Mutating a nanobody against beta-hydroxyacyl-ACP dehydratase

The target is beta-hydroxyacyl-ACP dehydratase from Gammaproteobacteria: MQFSIPRDHPALPGHFPGQPIVPGVLLLERVFAAIAARAPVAGAAGPWRLPQVKFLQPLLPGQVARVELDGGDGGRWRFRVLRGDALLASGEVRA

The starting nanobody, numbered sequentially along its chain: DVQLVESGGGLVQAGGSLRLSCAASGFTVRSYYMYWGRQAPGKGREWVSGIYSGDDSTAYASSVKGRFTISRDNAKNTLYLQMNNLKPEDTALYYCARLAIYYSGGQWIGLEHWGQGTQVTVSS

Predicted complex (target, then binder):
């Protein structure tokens, strides 16, 4: 699933005002949105946990990124956030 | 207390329209990813549409794109789903959901809250 964050997003001026980067929580929001779009009926009642998240490179406003998901069996997902060939973030999501 | 209360469902003929509302309390709808899901009898839950925190970015399932529109009114703290050109296959219990993301206990957490839903029945 591809996405970009607009330059006028309310979170940007407060995060890095002068040369904004997209906060990591917005990348995770896109990861969870992708999982929600694919989740089965018996979705977890409890919180999703992200025990291993790495933020490796920044995403700038207007740059196009995508979420890639693997797994889903037993409520366990691996994710990558990519800009072209660049890995921006990766980790694991568990129910 | 986080609460989500859906309304606006009902019986409608194919081709018709309905607007669903999700009144939120205990949080500000603009600050969270919000989405509509649905569950037809004997089927699994299906994500329908989402709206991202902070802006008006939206996403739709392919089965509803072009017919449904998600929106929110931040002043009324309410999420909407405008459903046009309804089909019998749209018959389902529709519910809204909020996703909260926060850091706690050394890890990131994603927590969903769901409403109880509102029934939409589309007759042929």
């Amino acid at each position: 699933m591809q996405f970009s964050i607009p330059r006028d997003h309310p979170a940007l001026p407060g995060h890095f005002p002068g040369q904004p980067i997209v906060p990591g929580v917005l990348l995770l929001e896109r990861v969870f949105a992708a999982i929600a779009a694919r989740a089965p009926v018996a979705g977890a009642a409890g919180p999703w946990r992200l025990p291993q998240v790495k933020f490796l490179q920044p995403l700038l406003p207007g740059q196009v990124a995508r979420v890639e998901l693997d797994g889903g069996d037993g409520g366990r997902w691996r994710f990558r956030v990519l800009r072209g060939d660049a890995l921006l973030a990766s980790g694991e999501v568990r129910a | 207390d986080v609460q989500l209360v859906e309304s606006g469902g009902g019986l409608v003929q194919a081709g018709g329209s309905l607007r669903l509302s999700c009144a939120a309390s205990g949080f500000t709808v603009r600050s969270y990813y919000m989405y509509w899901g649905r569950q037809a009898p004997g089927k699994g839950r299906e994500w329908v549409s989402g709206i991202y925190s902070g802006d008006d970015s939206t996403a739709y399932a392919s089965s509803v794109k072009g017919r449904f529109t998600i929106s929110r009114d931040n002043a009324k703290n309410t999420l909407y789903l405008q459903m046009n050109n309804l089909k019998p296959e749209d018959t389902a219990l529709y519910y809204c959901a909020r996703l909260a993301i926060y850091y706690s206990g050394g890890q990131w957490i994603g927590l969903e809250h769901w409403g109880q839903g509102t029934q939409v029945t589309v007759s042929s």

All structures and binding effects here are computed predictions, with no experimental measurement behind them.

Mutant 1 carries Y52F in CDR2 and L111H in CDR3. Binder Y52 lies against E29, R30 and A33 of a target helix, and L111 rests on target P47. Predicted binding is stronger, and this mutant becomes the incumbent, the design that new mutations are made on and compared with. F52 keeps the same helix contacts, while H111 only grazes P47. The tyrosine hydroxyl seems dispensable, but this pair cannot show which mutation brings the gain.

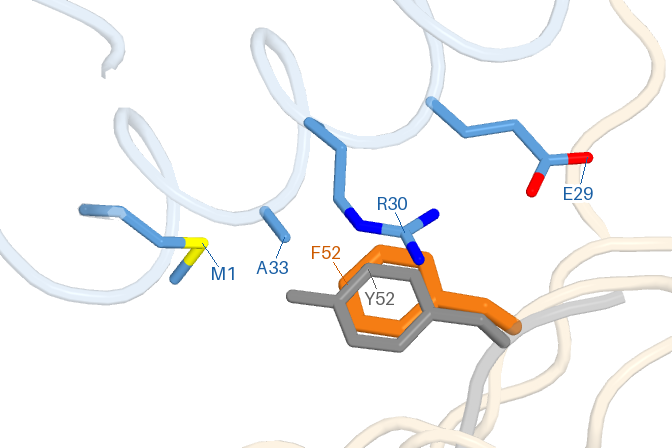
Y52F beside target E29, R30 and A33, with the old side chain gray, the new one orange and target residues blue. These views use one predicted model apiece and draw its polar contacts as dashes; a bond that most other predictions lack is treated as absent in the text.

Mutant 2 combines F52L and G54E in CDR2. F52 covers target E29, R30 and A33, and G54 just reaches target H9 and P10. The pair is predicted to destabilize the complex greatly and is dropped. E54 settles against H9 and P10, but L52 loses A33, and binder S53 loses its backbone hydrogen bond to H9. Leucine may cover the helix less well than a flat ring does.

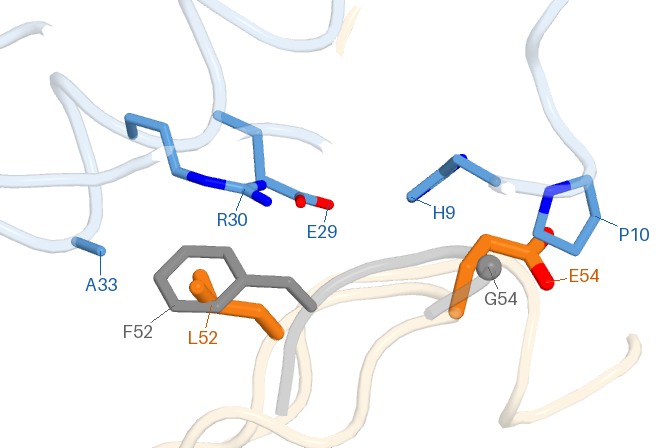
F52L and G54E with target H9, P10, E29, R30 and A33.

Mutant 3 is G54Y, replacing the glycine that brushes the target loop at H9 and P10. Predicted binding is about the same, so G54 stays. Y54 makes fuller contact with both loop residues, which suggests that there is room here but little reward for filling it.

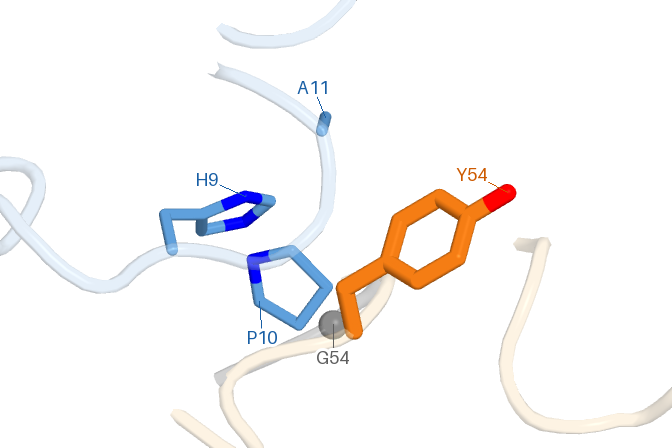
G54Y next to target H9, P10 and A11.

Mutant 4 pairs F52E with G54Y, changing the ring on target E29, R30 and A33 and the glycine near target H9 and P10. Predicted binding is far weaker, and the incumbent stands. E52 forms a salt bridge with R30, but it loses A33 and puts its negative charge close to that of E29. The backbone bond from binder S53 to H9 also goes. Since G54Y alone is neutral, F52E is the likely cause, with repulsion and lost nonpolar contact outweighing the new ion pair.

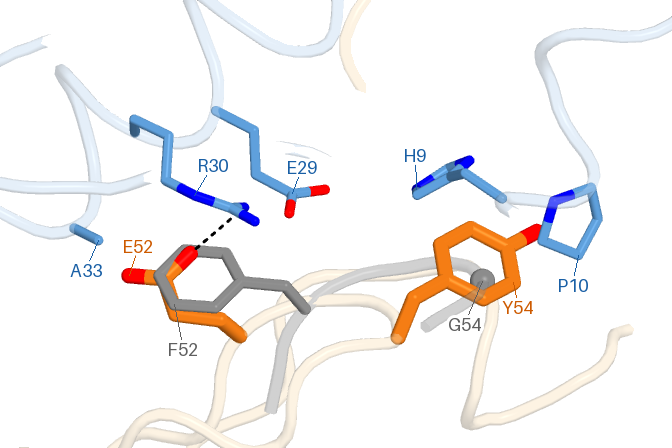
F52E and G54Y with target H9, P10, E29, R30 and A33.

Mutant 5 introduces F52M and G110P. F52 sits on target E29, R30 and A33, while G110 in CDR3 shares a backbone hydrogen bond with target strand residue W48. The mutations are predicted to destabilize the complex severely, and neither is kept. The nanobody shifts on the target, and M52 no longer touches E29. P110 contacts target F32, W48 and L50 but gives up the backbone bond. Proline has no amide hydrogen and restricts the backbone, so it plausibly disrupts pairing with the strand, though M52 may share the blame.

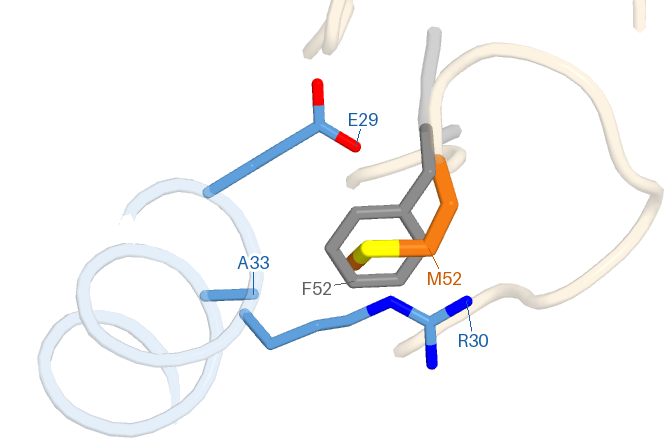
F52M beside target E29, R30 and A33.

Mutant 6 has F52N and S53L. Next to F52 on the target helix, S53 makes backbone hydrogen bonds to target H9 and E29 and a further hydrogen bond to E29. Predicted binding is much weaker, and the mutant is set aside. No reliable bound arrangement emerges, so new contacts cannot be read. Losing the ring and the serine hydroxyl together may undo the hold of CDR2.

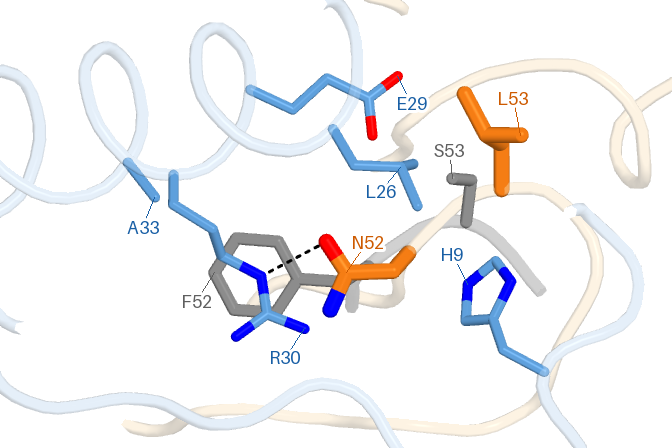
F52N and S53L with target H9, L26, E29, R30 and A33.

Mutant 7 makes F52L and G110E, at the ring on the target helix and the glycine bonded to target W48. A large destabilization of the complex is predicted, leaving the incumbent in place. The nanobody cannot be placed with confidence, so contacts offer no explanation. F52L is shared with mutant 2, which casts suspicion on it without clearing G110E.

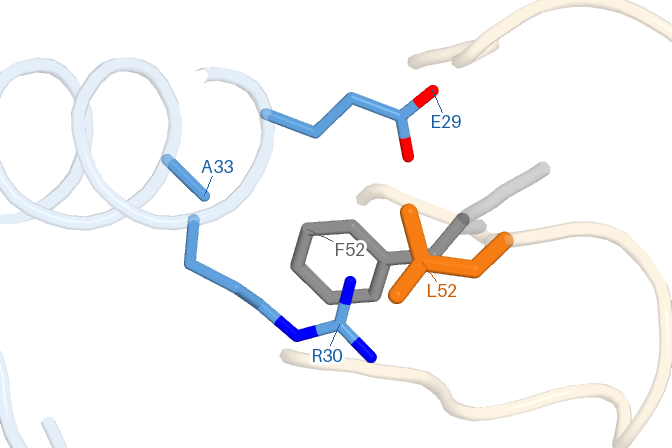
F52L laid onto the earlier design's pose, near target E29, R30 and A33.

Mutant 8 is D55Y in CDR2. D55 touches target P6 and H9 and forms a salt bridge with target R30. Predicted binding hardly changes, and D55 is retained. Y55 keeps only the P6 contact. Either the salt bridge is worth little, or a ring against proline makes up for it.

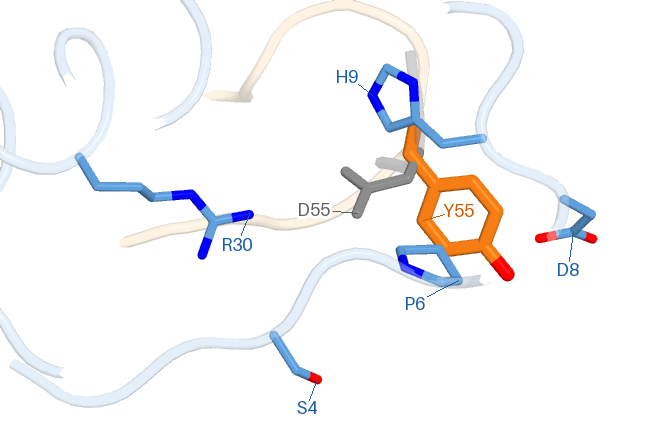
D55Y among target P6, D8, H9 and R30.

Mutant 9 is Y35K, at a CDR1 position with no consistent target contact. The complex is predicted to be about as stable as before, so Y35 stays. K35 likewise finds no lasting partner. Binder W47 gains a backbone hydrogen bond with target P40, while binder E112 loses its hold on target W48, and these indirect changes may cancel.

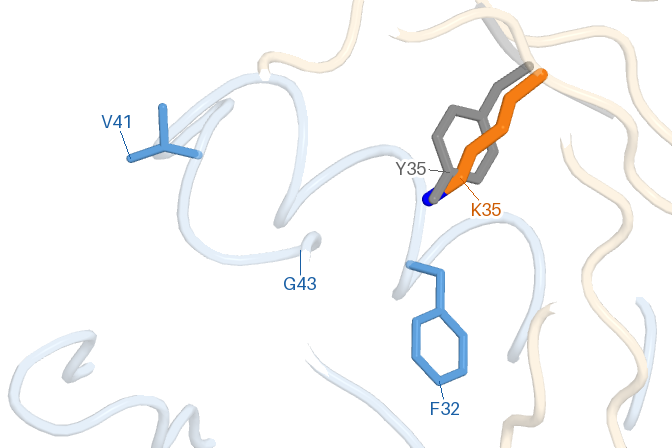
Y35K with target F32, V41 and G43.

Mutant 10 is Q107E in CDR3, where the glutamine lies against target strand residue R49. The mutation is predicted to stabilize the complex and joins the incumbent. E107 keeps that contact and adds a salt bridge to R49. Glutamate has nearly the shape of glutamine, so the gain probably comes from adding a complementary charge without disturbing the fit.

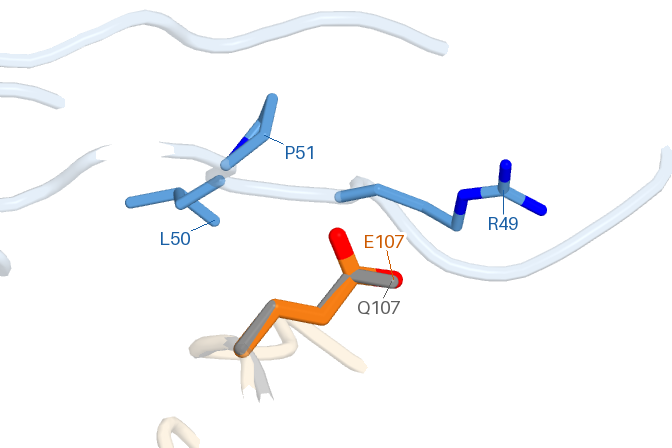
Q107E beside target R49, L50 and P51.

Mutant 11 combines F52Y and G110V. F52 contacts target E29, R30 and A33, and G110 pairs with the backbone of target W48. Predicted binding is far weaker, and the pair is discarded. Y52 loses E29, while V110 keeps the backbone bond and reaches target F32. Binder I101 comes off F32, and binder E112 loses its hydrogen bond and packing with W48. The cost could arise at the helix, in the rearranged CDR3, or both.

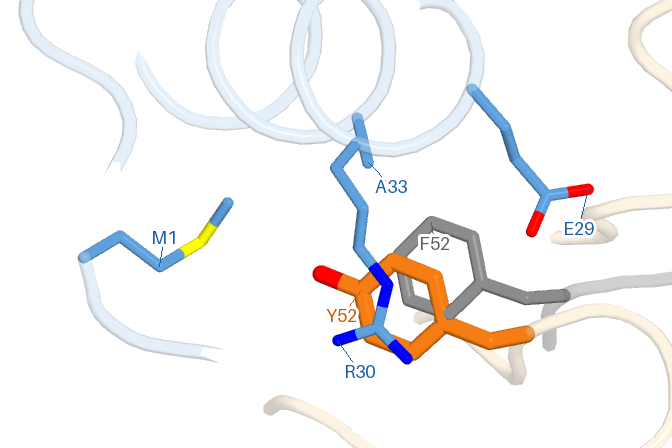
F52Y near target M1, E29, R30 and A33.

Mutant 12 carries F52N and I109P, replacing the ring on the target helix and a CDR3 isoleucine that rests on target P47. Together they are predicted to destabilize the complex greatly, and the incumbent holds. As with the other F52N mutant, there is no trustworthy bound structure. A small polar group may be a poor substitute for the ring, and proline may distort CDR3, but neither effect is isolated.

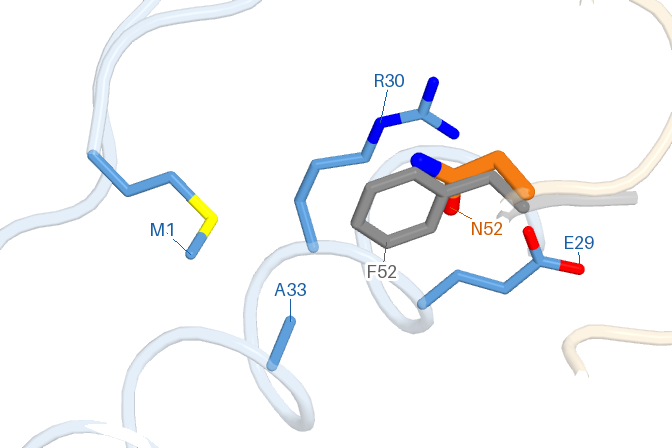
F52N laid onto the earlier design's pose, near target E29, R30 and A33.

Mutant 13 has D55N and E107G. In the current incumbent, D55 touches target P6 and H9, and E107 is ion-paired with target R49. Predicted binding is much weaker, so both acids stay. N55 retains only H9, and G107 has no stable contact with the target. Given that position 55 tolerates tyrosine and that Q107E helps alone, the lost packing and charge pairing at R49 are the likelier cause.

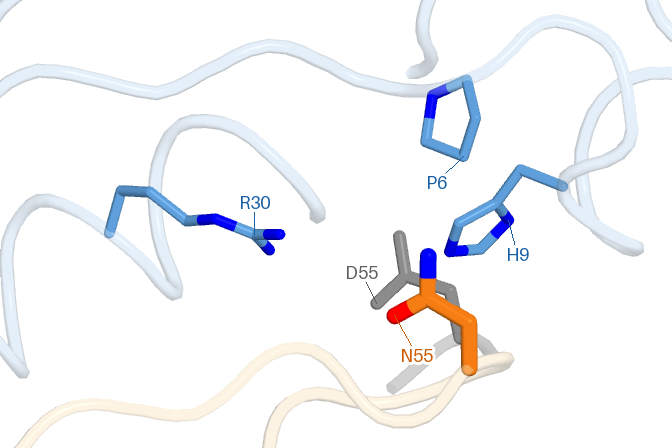
D55N with target P6, H9 and R30.

Mutant 14 is F52Y alone, returning a hydroxyl to the ring on target E29, R30 and A33. It is predicted to destabilize the complex, and F52 is kept. Y52 touches the same residues, so the contacts do not explain the loss; partly burying the hydroxyl may carry a cost. The result supports a role for Y52F in mutant 1. The drop is smaller than in mutant 11, suggesting that G110V adds a penalty in that combination.

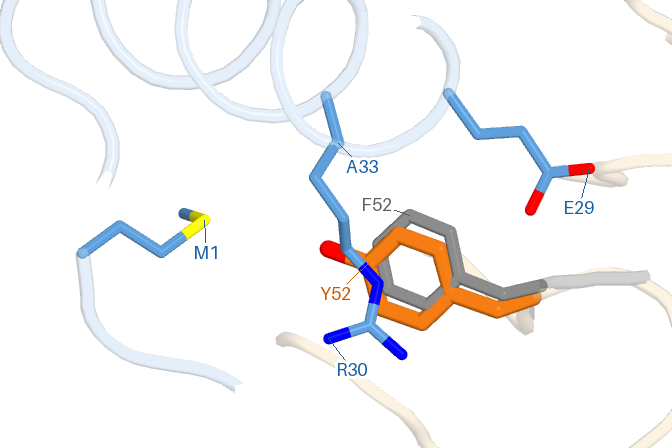
F52Y beside target M1, E29, R30 and A33.

Mutant 15 is L99Y in CDR3, where the leucine sits against target F32. Predicted binding is far weaker, and L99 remains. Y99 still touches F32, and binder Y33 and Y35 now do too, but binder I101 loses F32 and binder E112 stops packing against target W48. The larger, more polar side chain probably crowds a site that leucine fits well.

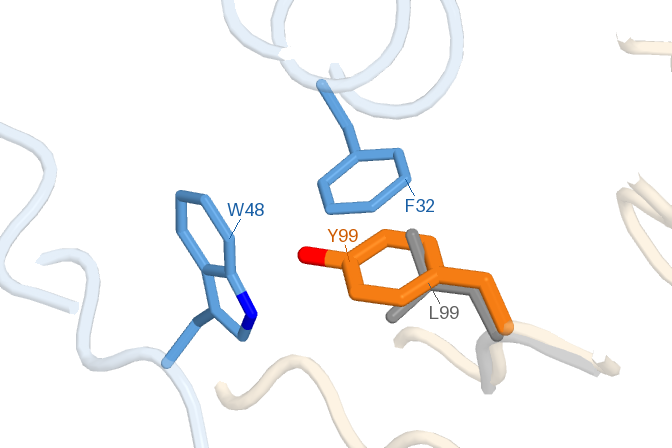
L99Y next to target F32 and W48.

Mutant 16 pairs G110V with E112Q. Both old residues engage target W48, G110 through the backbone and E112 through a hydrogen bond and packing. The pair is predicted to stabilize the complex and becomes the incumbent. V110 preserves the backbone bond and adds contacts with target F32 and L50, while Q112 moves from W48 to F32. Binder Y33 and Y35 also close on F32 as I101 leaves it. Valine may fill a hydrophobic space, but it does not reach L50 in mutant 11, so any benefit seems to depend on its company. Neither mutation can be credited alone.

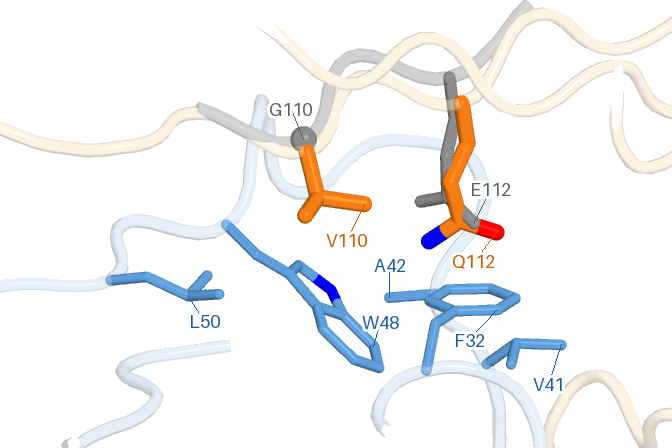
G110V and E112Q among target F32, V41, W48 and L50.

Mutant 16 is the best design overall, with Y52F, Q107E, G110V, L111H and E112Q, and its predicted binding is far stronger than that of the starting nanobody. Its sequence is: DVQLVESGGGLVQAGGSLRLSCAASGFTVRSYYMYWGRQAPGKGREWVSGIFSGDDSTAYASSVKGRFTISRDNAKNTLYLQMNNLKPEDTALYYCARLAIYYSGGEWIVHQHWGQGTQVTVSS

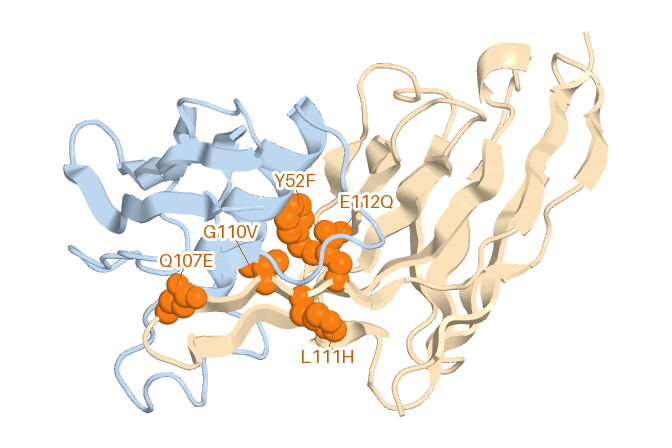
The whole final complex, with the target pale blue, the binder pale orange and side chains that differ from the start as orange spheres.

The predictions favor a binder that holds both the target helix around E29 to A33 and the strand from W48 to L50. On the helix, they prefer phenylalanine at binder position 52, with S53 hydrogen bonding to target H9 and E29, and leucine over tyrosine at 99 against target F32. Along the strand, they favor glutamate at 107 opposite target R49, and the best design keeps backbone bonds from binder W108 and V110 to target L50 and W48. Valine at 110 is supported only alongside F52 and Q112. Tyrosine at binder 54 or 55 and lysine at 35 bring no predicted gain. The changes to avoid are a hydroxyl or negative charge at 52 and tyrosine at 99, and, on the less direct evidence of paired mutations, loss of the ring at 52, leucine at 53, glycine at 107, glutamate at 110 and proline at 109 or 110.